# Designing a minibinder against RadC

A leucine on a helix of the target offers a binder both a greasy side chain to cover and a backbone to hydrogen-bond with. Around it lie other nonpolar residues, bordered by charged ones. The target is the DNA repair protein RadC from a Bacteroidales bacterium, and the sequence may represent just one domain.

Target sequence: MTKNIKLLHAEERPREKLMSKGASALTCAELIAILLRSGHANLNAIDLSREILLKAGNSLNILSTFTAHQLMRINGVGQAKALSILAAFELGRRMAAEIPEPMPQIHSSIQVNGIMSPIISNLPHEECWVLYLNRSNRLIGKERVSQGGISSTIFDIRIIVKKAVEHLATGIILVHNHPSGNPRPSGEDMRQTEALRDAAALFDISLTDHIIISKNKFYSFSDENL

Starting minibinder, 90 residues: SAREIAKETYKLVIDKVISPAEKMAVKFGFVGVIAGGEFEEAEKFVDIVRKLLKKGDVDLTKEQYKEVMKKFDEMLKEFEKEEKEKKKNN

Here is the predicted structure of the unmutated complex.
């Protein structure tokens, strides 16, 4: 049976596909098209979404780093469309930050990278997060403890230790990103890590690891015997 | 060093603090010394412990009391010396 233009347009109706087949059946372009609601004069919403993805090298990770201004440079993307995309990525980051059910048991730096890389690996600024662990090394909480500029992150050791005590944690993992692409610790990272280790130890809380995430790479203090 | 004297002083006191709530206050005061590492933070820590000593909330022998007071003086002098040397070198 030969498809005509009307059948192709019906098959390109992402909202109907979402309702009938579920979200997993949709391409990234189809999902973005739902967020945009409509295309513009020369493109339908799916074609516009493909153009947006192409500008990001067909990478959601790269697209997630775009500012509203960068998005709006794409013909057919106004403020409303740009903000819809930004909001969707922010909701995705918040969802990834929530504790999975069941609470995972943490045994390796690779697991920590898997949890945190979706949240922070592609941010244009530094963020510092703490993972709280119980005696069974189960993740009982995670929180952002600082947000800084591109070249440095400031965190307050007193706040981290206070929150760890409030969570009844027996272990913590410090995690932050380097937007530069270089996951190696700075001298300040090393000093802050040792200060946090000493402070947490006063409350019988172990600093189990410090993980630095940069793009698709990471550095683990524990894996380096630090 | 000043930080080593501070750690020794903390160890002499912490297990002798009678109340668990007051142990927590001493621990958090000492976190400030670890995090900041300057005379002002050391002074705050010493002040917290001195207040507990006045209230009778730290179970020290007479000899332990003397040792703690000596360590306070040593710690504050050493932090002050280190800060003065930093200012001279600027």
């Amino acid at each position: 049976m030969t498809k005509n233009i009307k059948l192709l347009h019906a098959e390109e109706r992402p909202r109907e596909k979402l309702m009938s087949k579920g979200a997993s059946a949709l391409t990234c372009a189809e999902l973005i098209a739902i967020l945009l609601r409509s295309g513009h004069a020369n493109l339908n919403a799916i074609d516009l979404s493909r153009e947006i993805l192409l500008k990001a090298g067909n990478s959601l990770n790269i697209l997630s780093t775009f500012t509203a201004h960068q998005l709006m440079r794409i013909n057919g993307v106004g403020q409303a469309k740009a903000l819809s995309i930004l909001a969707a990525f922010e909701l995705g980051r918040r969802m990834a930050a929530e504790i999975p059910e069941p609470m995972p048991q943490i045994h390796s730096s690779i697991q920590v990278n898997g949890i945190m890389s979706p949240i922070i690996s592609n941010l244009p600024h530094e963020e510092c997060w703490v993972l709280y662990l119980n005696r069974s090394n189960r993740l009982i909480g995670k929180e952002r403890v600082s947000q800084g500029g591109i070249s440095s992150t400031i965190f307050d050791i007193r706040i981290i230790v206070k929150k760890a005590v409030e969570h009844l944690a027996t272990g913590i993992i410090l995690v932050h990103n380097h937007p530069s692409g270089n996951p190696r610790p700075s001298g300040e990272d090393m000093r802050q890590t040792e200060a946090l280790r000493d402070a947490a130890a006063l409350f019988d809380i172990s600093l189990t690891d410090h993980i630095i995430i940069s793009k698709n790479k990471f550095y683990s203090f524990s894996d380096e015997n630090l | 060093s000043a930080r080593e004297i501070a750690k020794e002083t903390y160890k002499l006191v912490i297990d002798k603090v009678i109340s668990p709530a007051e142990k927590m206050a001493v621990k958090f005061g000492f976190v400030g010394v670890i995090a900041g590492g300057e005379f002002e933070e050391a002074e705050k820590f010493v002040d917290i412990v001195r207040k507990l000593l006045k209230k009778g909330d730290v179970d020290l022998t007479k000899e332990q009391y003397k040792e703690v007071m000596k360590k306070f003086d040593e710690m504050l002098k050493e932090f002050e010396k280190e800060e003065k040397e930093k200012k001279k070198n600027n």

All structures and outcomes here are computed: each verdict comes from scoring a predicted interface, with no experiment behind it.

At the start, binder helix 2 lies across target Ile157, Arg158, Ala199, Leu202 and Phe203, while helix 1 reaches Asp198 and Leu202. Every change is made in the binder, and residues numbered above 90 always belong to the target.

## Helix 2 at Leu202 and Phe203

Binder Phe30 rests against target Leu202. What does F30M do?

Result: Predicted affinity rises, and this mutant becomes the best design so far. Met30 touches the same leucine, so the contacts alone do not explain the gain; a flexible chain may fit more easily than a ring.

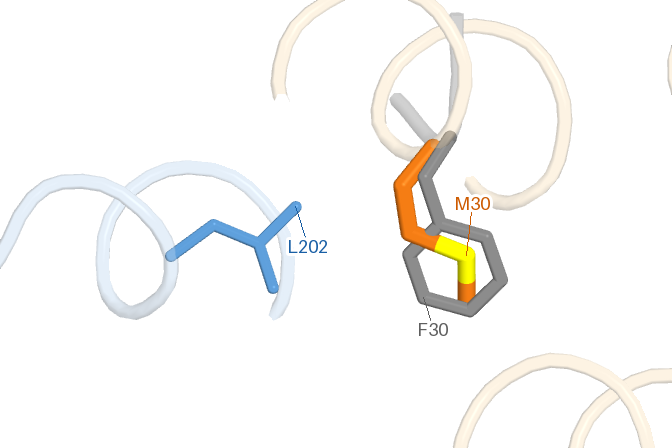
F30M beside target Leu202, with the old side chain in gray, the new one in orange and the target in blue. Each close-up shows one of several predicted models, with close polar atoms joined by dashes; the text counts only contacts that most of the models share.

Binder Lys27 hydrogen-bonds to the Leu202 backbone and lies against Leu202 and Phe203. How does the charge reversal K27E fare?

Result: The mutant is predicted to bind far more weakly, so Lys27 stays. Glu27 keeps only the Phe203 contact, and binder Met24 loses its hold on that ring. Charged glutamate cannot donate a hydrogen bond as lysine does, which probably accounts for the loss.

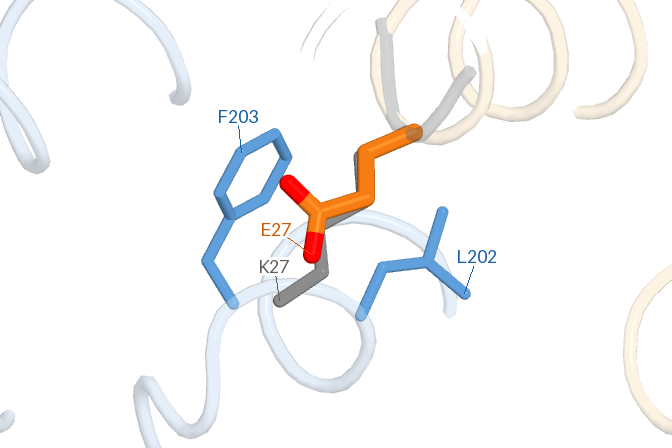
K27E with target Leu202 and Phe203.

Binder Phe28 meets target Lys162 and Phe203, while Gly36 has no lasting contact. What follows from F28W+G36R?

Result: The pair comes out ahead in the prediction, and both changes are carried forward. Trp28 keeps the old partners and adds Val161, while Arg36 sits near the similarly charged Arg158. The larger ring plausibly covers more nonpolar surface, though this mutant does not separate the two changes.

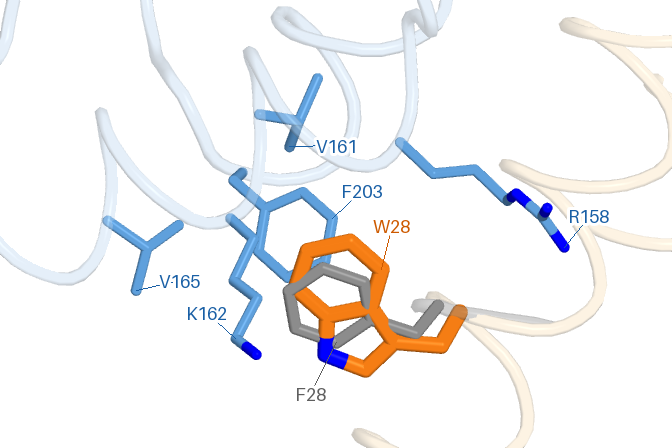
F28W among target Arg158, Val161, Lys162, Val165 and Phe203.

## The end of helix 2 and helix 3

Glu40, in binder helix 3, makes no consistent contact with RadC. Does E40K matter?

Result: Predicted affinity is about the same, and the change is not kept. Lys40 also stays clear of the target, which likely makes its charge unimportant.

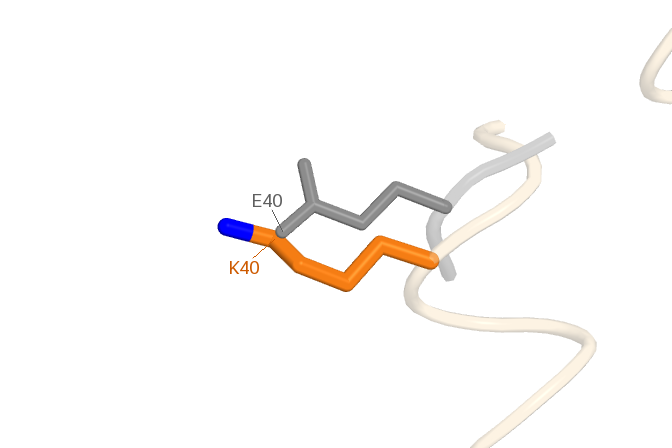
E40K, with no target residue near enough to draw.

Binder Arg36 holds a positive charge close to target Arg158. What happens with R36A?

Result: The mutant is roughly level by the score, so Arg36 remains. Ala36 only grazes Arg158. The arginine seems to bring little net benefit or cost, which points to Trp28 as the likelier source of the earlier gain.

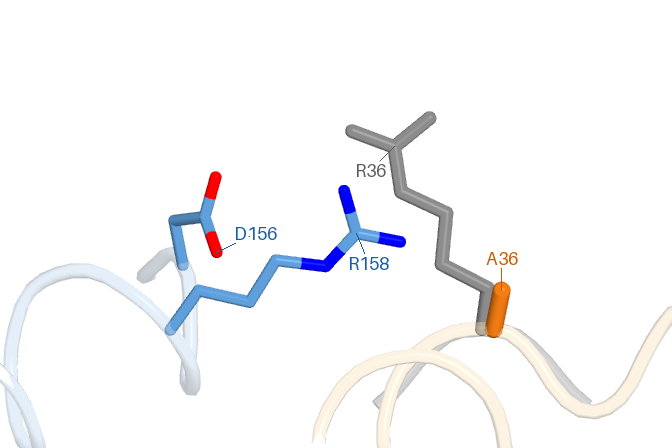
R36A near target Asp156 and Arg158.

## Around Leu202 and away from the interface

Binder Lys27 now bonds to the Leu202 backbone and leans on Phe203. How does an aromatic replacement, K27Y, compare?

Result: It is far inferior by the score and is discarded. The binder can no longer be placed reliably on the target. A rigid ring presumably cannot reproduce the reach and bonding geometry of lysine.

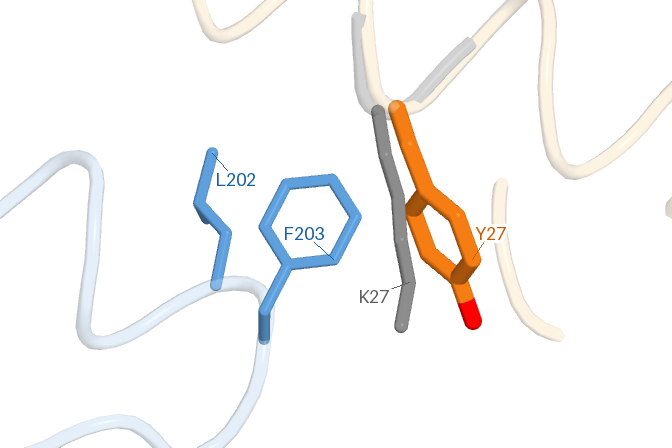
K27Y beside target Leu202 and Phe203.

Tyr10 in binder helix 1 touches Leu202, whereas Lys84 in helix 4 has no regular target partner. What is the effect of Y10F+K84E?

Result: The prediction hardly moves, and neither change is adopted. Phe10 still covers Leu202, Lys27 regains its packing against that leucine, and Glu84 stays out of contact. The tyrosine hydroxyl appears dispensable.

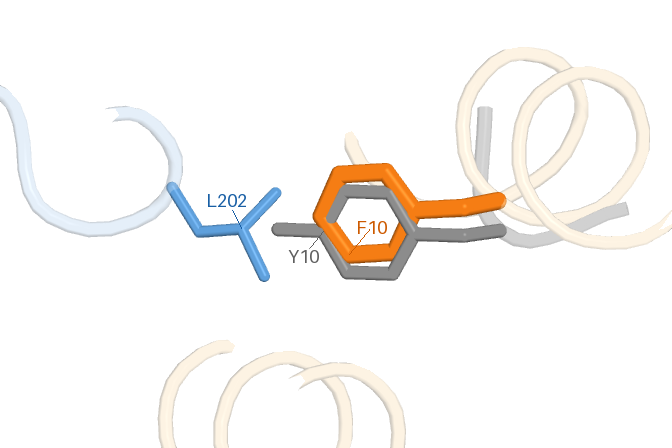
Y10F against target Leu202.

Neither Ala21 in binder helix 2 nor Lys84 steadily touches RadC. What does A21E+K84E bring?

Result: Predicted affinity increases, and both changes join the best design so far. Neither glutamate gains a stable target partner, so the contacts offer no explanation. Long-range electrostatics or helix stability could contribute, but neither change is tested alone.

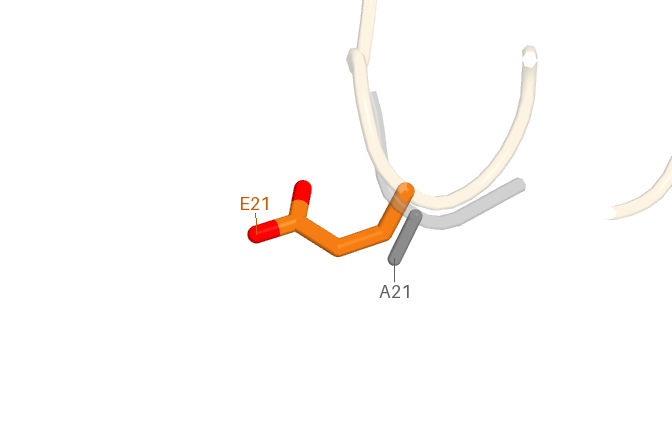
A21E, with no target residue within drawing range.

## Helix 2 from Arg158 to Phe203

Binder Gly32 only brushes target Arg158. What happens when G32F puts a ring there?

Result: Predicted affinity falls, and glycine is retained. Phe32 presses against Arg158, as does binder Ala35 now. Added contact need not be favorable: the ring may crowd the arginine or screen its charge from water.

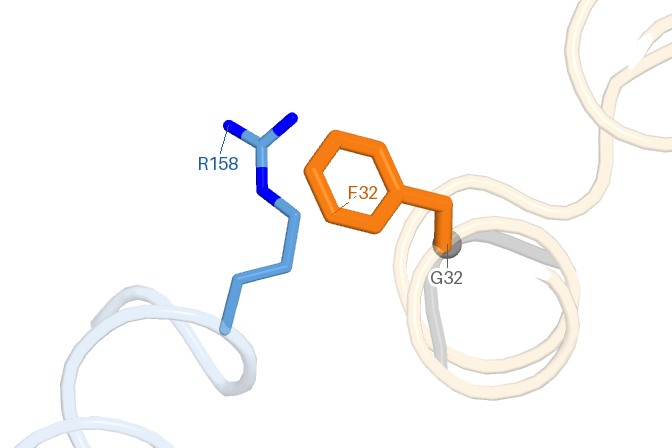
G32F next to target Arg158.

Binder Lys27 engages the Leu202 backbone and the Phe203 ring, and Arg36 neighbors Arg158. How does K27L+R36M, making both nonpolar, perform?

Result: It comes out far behind in the prediction and is dropped. The binder shifts, with Leu27 just skimming Phe203 and Met36 just skimming Arg158. Binder Val31 loses Ala199, and Ile34 loses Leu202. Since position 36 tolerates alanine, the missing Lys27 hydrogen bond is the likelier cause.

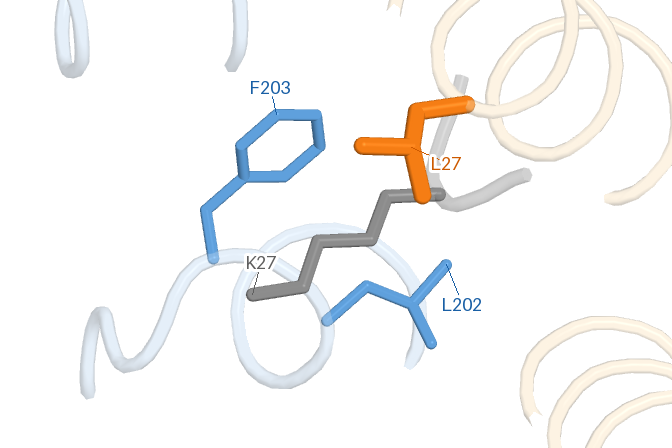
K27L with target Leu202 and Phe203.

## Asp198 and the adjoining nonpolar patch

Binder Arg3 touches Ala195 and forms a salt bridge with Asp198. Binder Ile34 nestles among Ala195, Asp198, Ala199 and Leu202. What does R3N+I34E do?

Result: Predicted affinity decreases sharply, and the pair is rejected. Asn3 has no steady contact, while Glu34 lies against Ala199 and the likewise negative Asp198. The salt bridge from binder Lys7 to Asp198 disappears, as does the contact of Val31 with Ala199. Charge repulsion, lost bridges and poorer packing may all contribute.

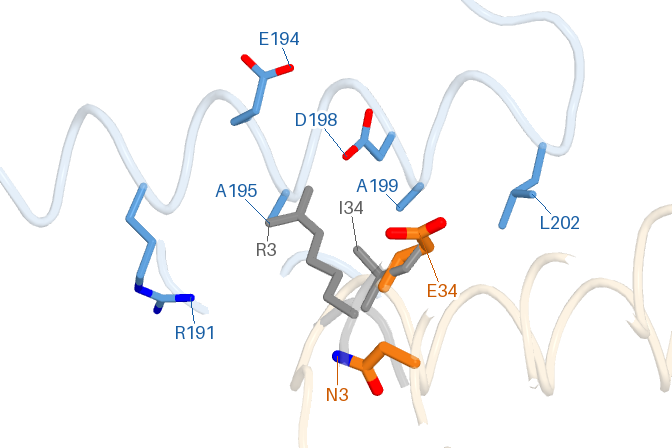
R3N+I34E among target Arg191, Glu194, Ala195, Asp198, Ala199 and Leu202.

Lys7 in binder helix 1 pairs with Asp198, and Arg36 sits by Arg158. Where does K7H+R36W stand?

Result: This mutant is far inferior by the score and is set aside. His7 has no stable target contact, although Trp36 settles on Arg158 and Lys27 again packs against Leu202. Short, mostly neutral histidine is probably a poor substitute in the salt bridge, but bulk beside Arg158 may also hurt, as G32F suggests.

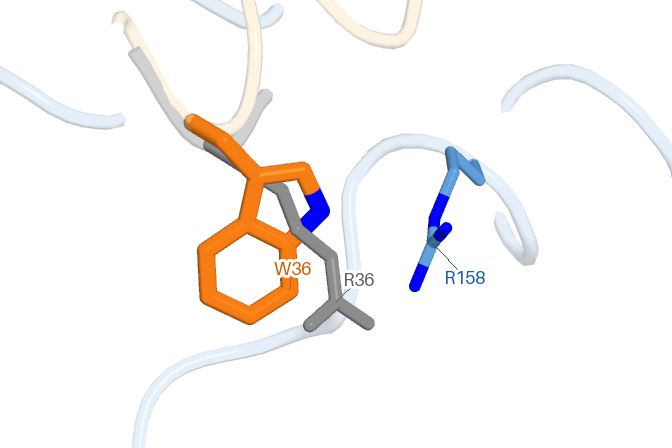
R36W beside target Arg158.

Binder Val31 fits between Arg158, Ala199 and Phe203. What if it changes along with the lysine that bridges to Asp198, in K7H+V31Q?

Result: Binding is predicted to be much weaker, and neither change is kept. No dependable binding arrangement emerges. Putting a polar amide into a largely nonpolar patch while removing a salt bridge could explain this, with the share of each unknown.

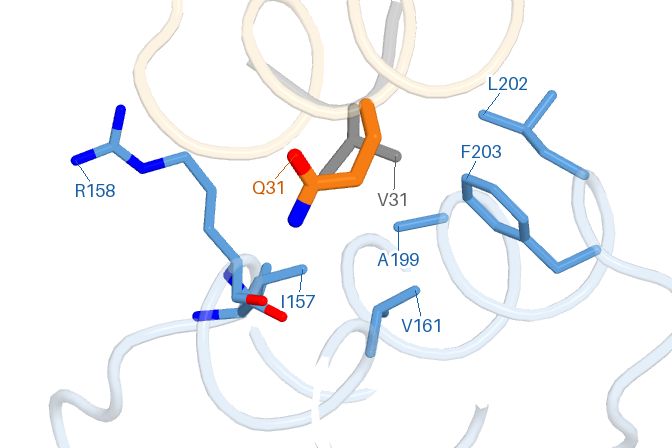
V31Q amid target Ile157, Arg158, Val161, Ala199, Leu202 and Phe203.

Binder Tyr10 covers Leu202, and the small Ala35 sits against Ile157. How does Y10I+A35R compare?

Result: Predicted affinity falls steeply, leaving the best design so far unchanged. The placement is too uncertain to assign contacts. Isoleucine may lack the ring's reach, or arginine may not fit beside Ile157.

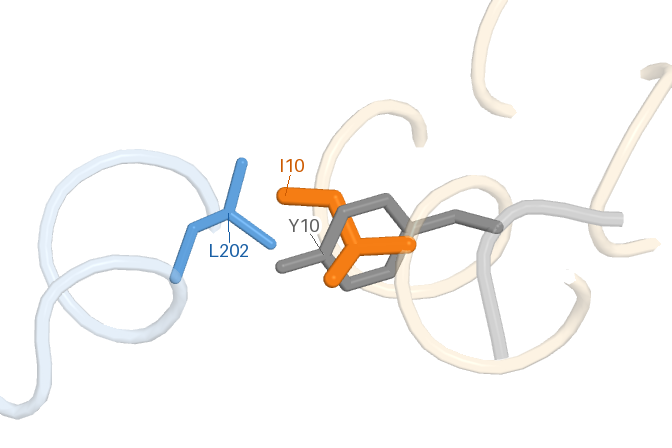
Y10I near target Leu202, with the mutant overlaid on the earlier design's pose.

Binder Lys7 bridges to Asp198, while Lys27 bonds to the Leu202 backbone and touches Phe203. What comes of K7N+K27Y?

Result: The mutant finishes far behind in the prediction and is not retained. It has no trustworthy docked position. K27Y alone behaves this way, so little can be learned about Asn7.

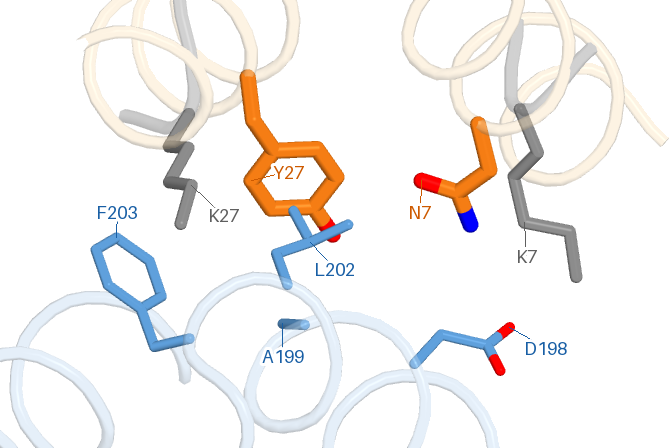
K7N+K27Y superimposed on the earlier design's pose, with target Asp198, Ala199, Leu202 and Phe203.

## The Ile157 and Arg158 side, and a binder loop

Binder Val31 contacts Arg158, Ala199 and Phe203, and Arg36 lies near Arg158. What is the effect of V31I+R36A?

Result: Predicted affinity decreases greatly, and the pair is discarded. Ile31 keeps valine's partners and adds Val161 and Leu202, while Ala36 has no lasting contact. R36A alone makes little difference in an earlier design, so suspicion falls on Ile31, whose extra carbon may overfill a snug space.

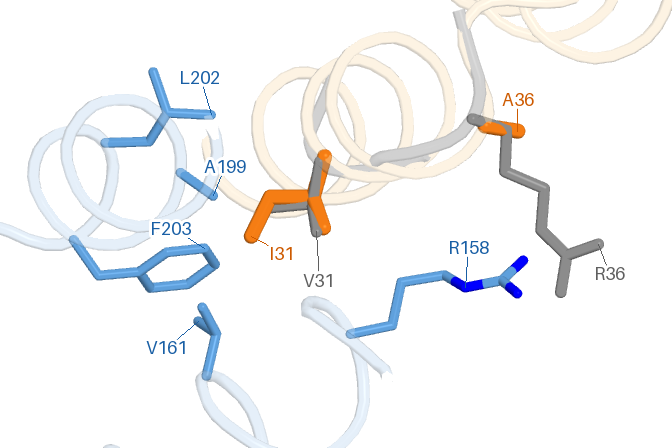
V31I+R36A with target Arg158, Val161, Ala199, Leu202 and Phe203.

Binder Arg3 meets Ala195 and pairs with Asp198, while Ala35 touches Ile157. How does R3H+A35P fare?

Result: It is predicted to bind far more weakly and is left behind. His3 scarcely reaches Asp198, Pro35 still touches Ile157, and binder Arg36 is no longer close to Arg158. The lost salt bridge may matter, and proline may distort helix 2 because it lacks a backbone amide hydrogen.

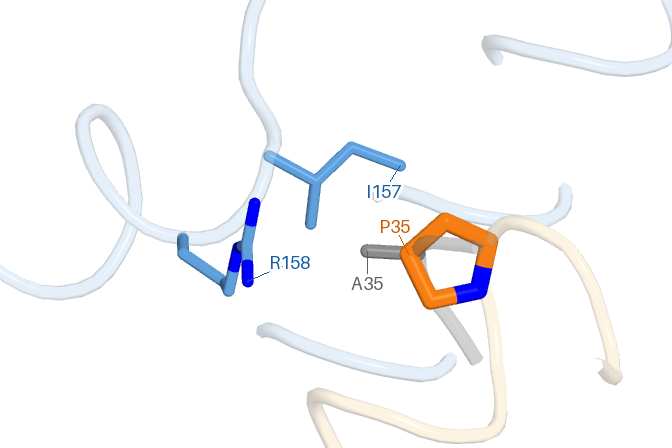
A35P beside target Ile157 and Arg158.

Ser19 lies in a binder loop without a steady target partner. Does S19T make a difference?

Result: Predicted affinity is essentially unchanged, and serine stays. Thr19 makes no regular contact either, which probably explains why the added methyl group counts for so little.

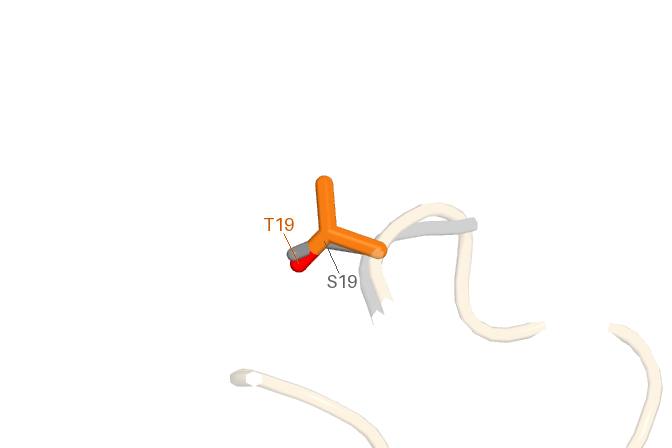
S19T, with no target residue close enough to show.

## The whole interface

The best design overall carries A21E+F28W+F30M+G36R+K84E. It is far superior to the starting design by the score, and its interface is predicted with confidence.

Final sequence: SAREIAKETYKLVIDKVISPEEKMAVKWGMVGVIARGEFEEAEKFVDIVRKLLKKGDVDLTKEQYKEVMKKFDEMLKEFEKEEEEKKKNN

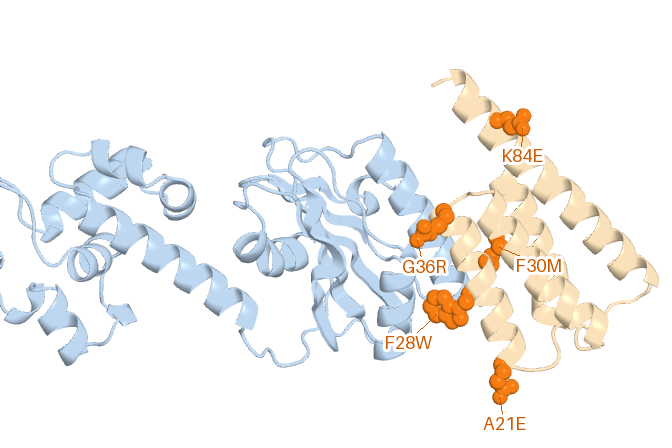
The final complex, with the target in pale blue, the binder in pale orange and the side chains that differ from the start as orange spheres.

## What RadC wants from a binder

The predictions favor a closely fitted nonpolar face on binder helix 2: a large aromatic at 28 against Val161, Lys162 and Phe203, methionine at 30 on Leu202, compact valine at 31, isoleucine at 34 over Ala195 and Ala199, and alanine at 35 beside Ile157. Met24 adds cover for Phe203, and either tyrosine or phenylalanine at 10 appears to serve against Leu202.

Among polar contacts, the clearest preference is for lysine at 27, bonded to the Leu202 backbone. Long, positive side chains at 3 and 7 also seem favored opposite Asp198, though that evidence comes only from paired changes. Glutamates at 21 and 84 are favored together for unclear reasons, while threonine at 19, alanine at 36 and lysine at 40 are tolerated.

The predictions argue against replacing Lys27 or putting a bulky ring at 32. With less certainty about the individual changes, they also disfavor a larger or polar residue at 31, a negative charge at 34, and arginine or proline at 35. On this surface, the modelled fit seems to matter more than the amount of contact.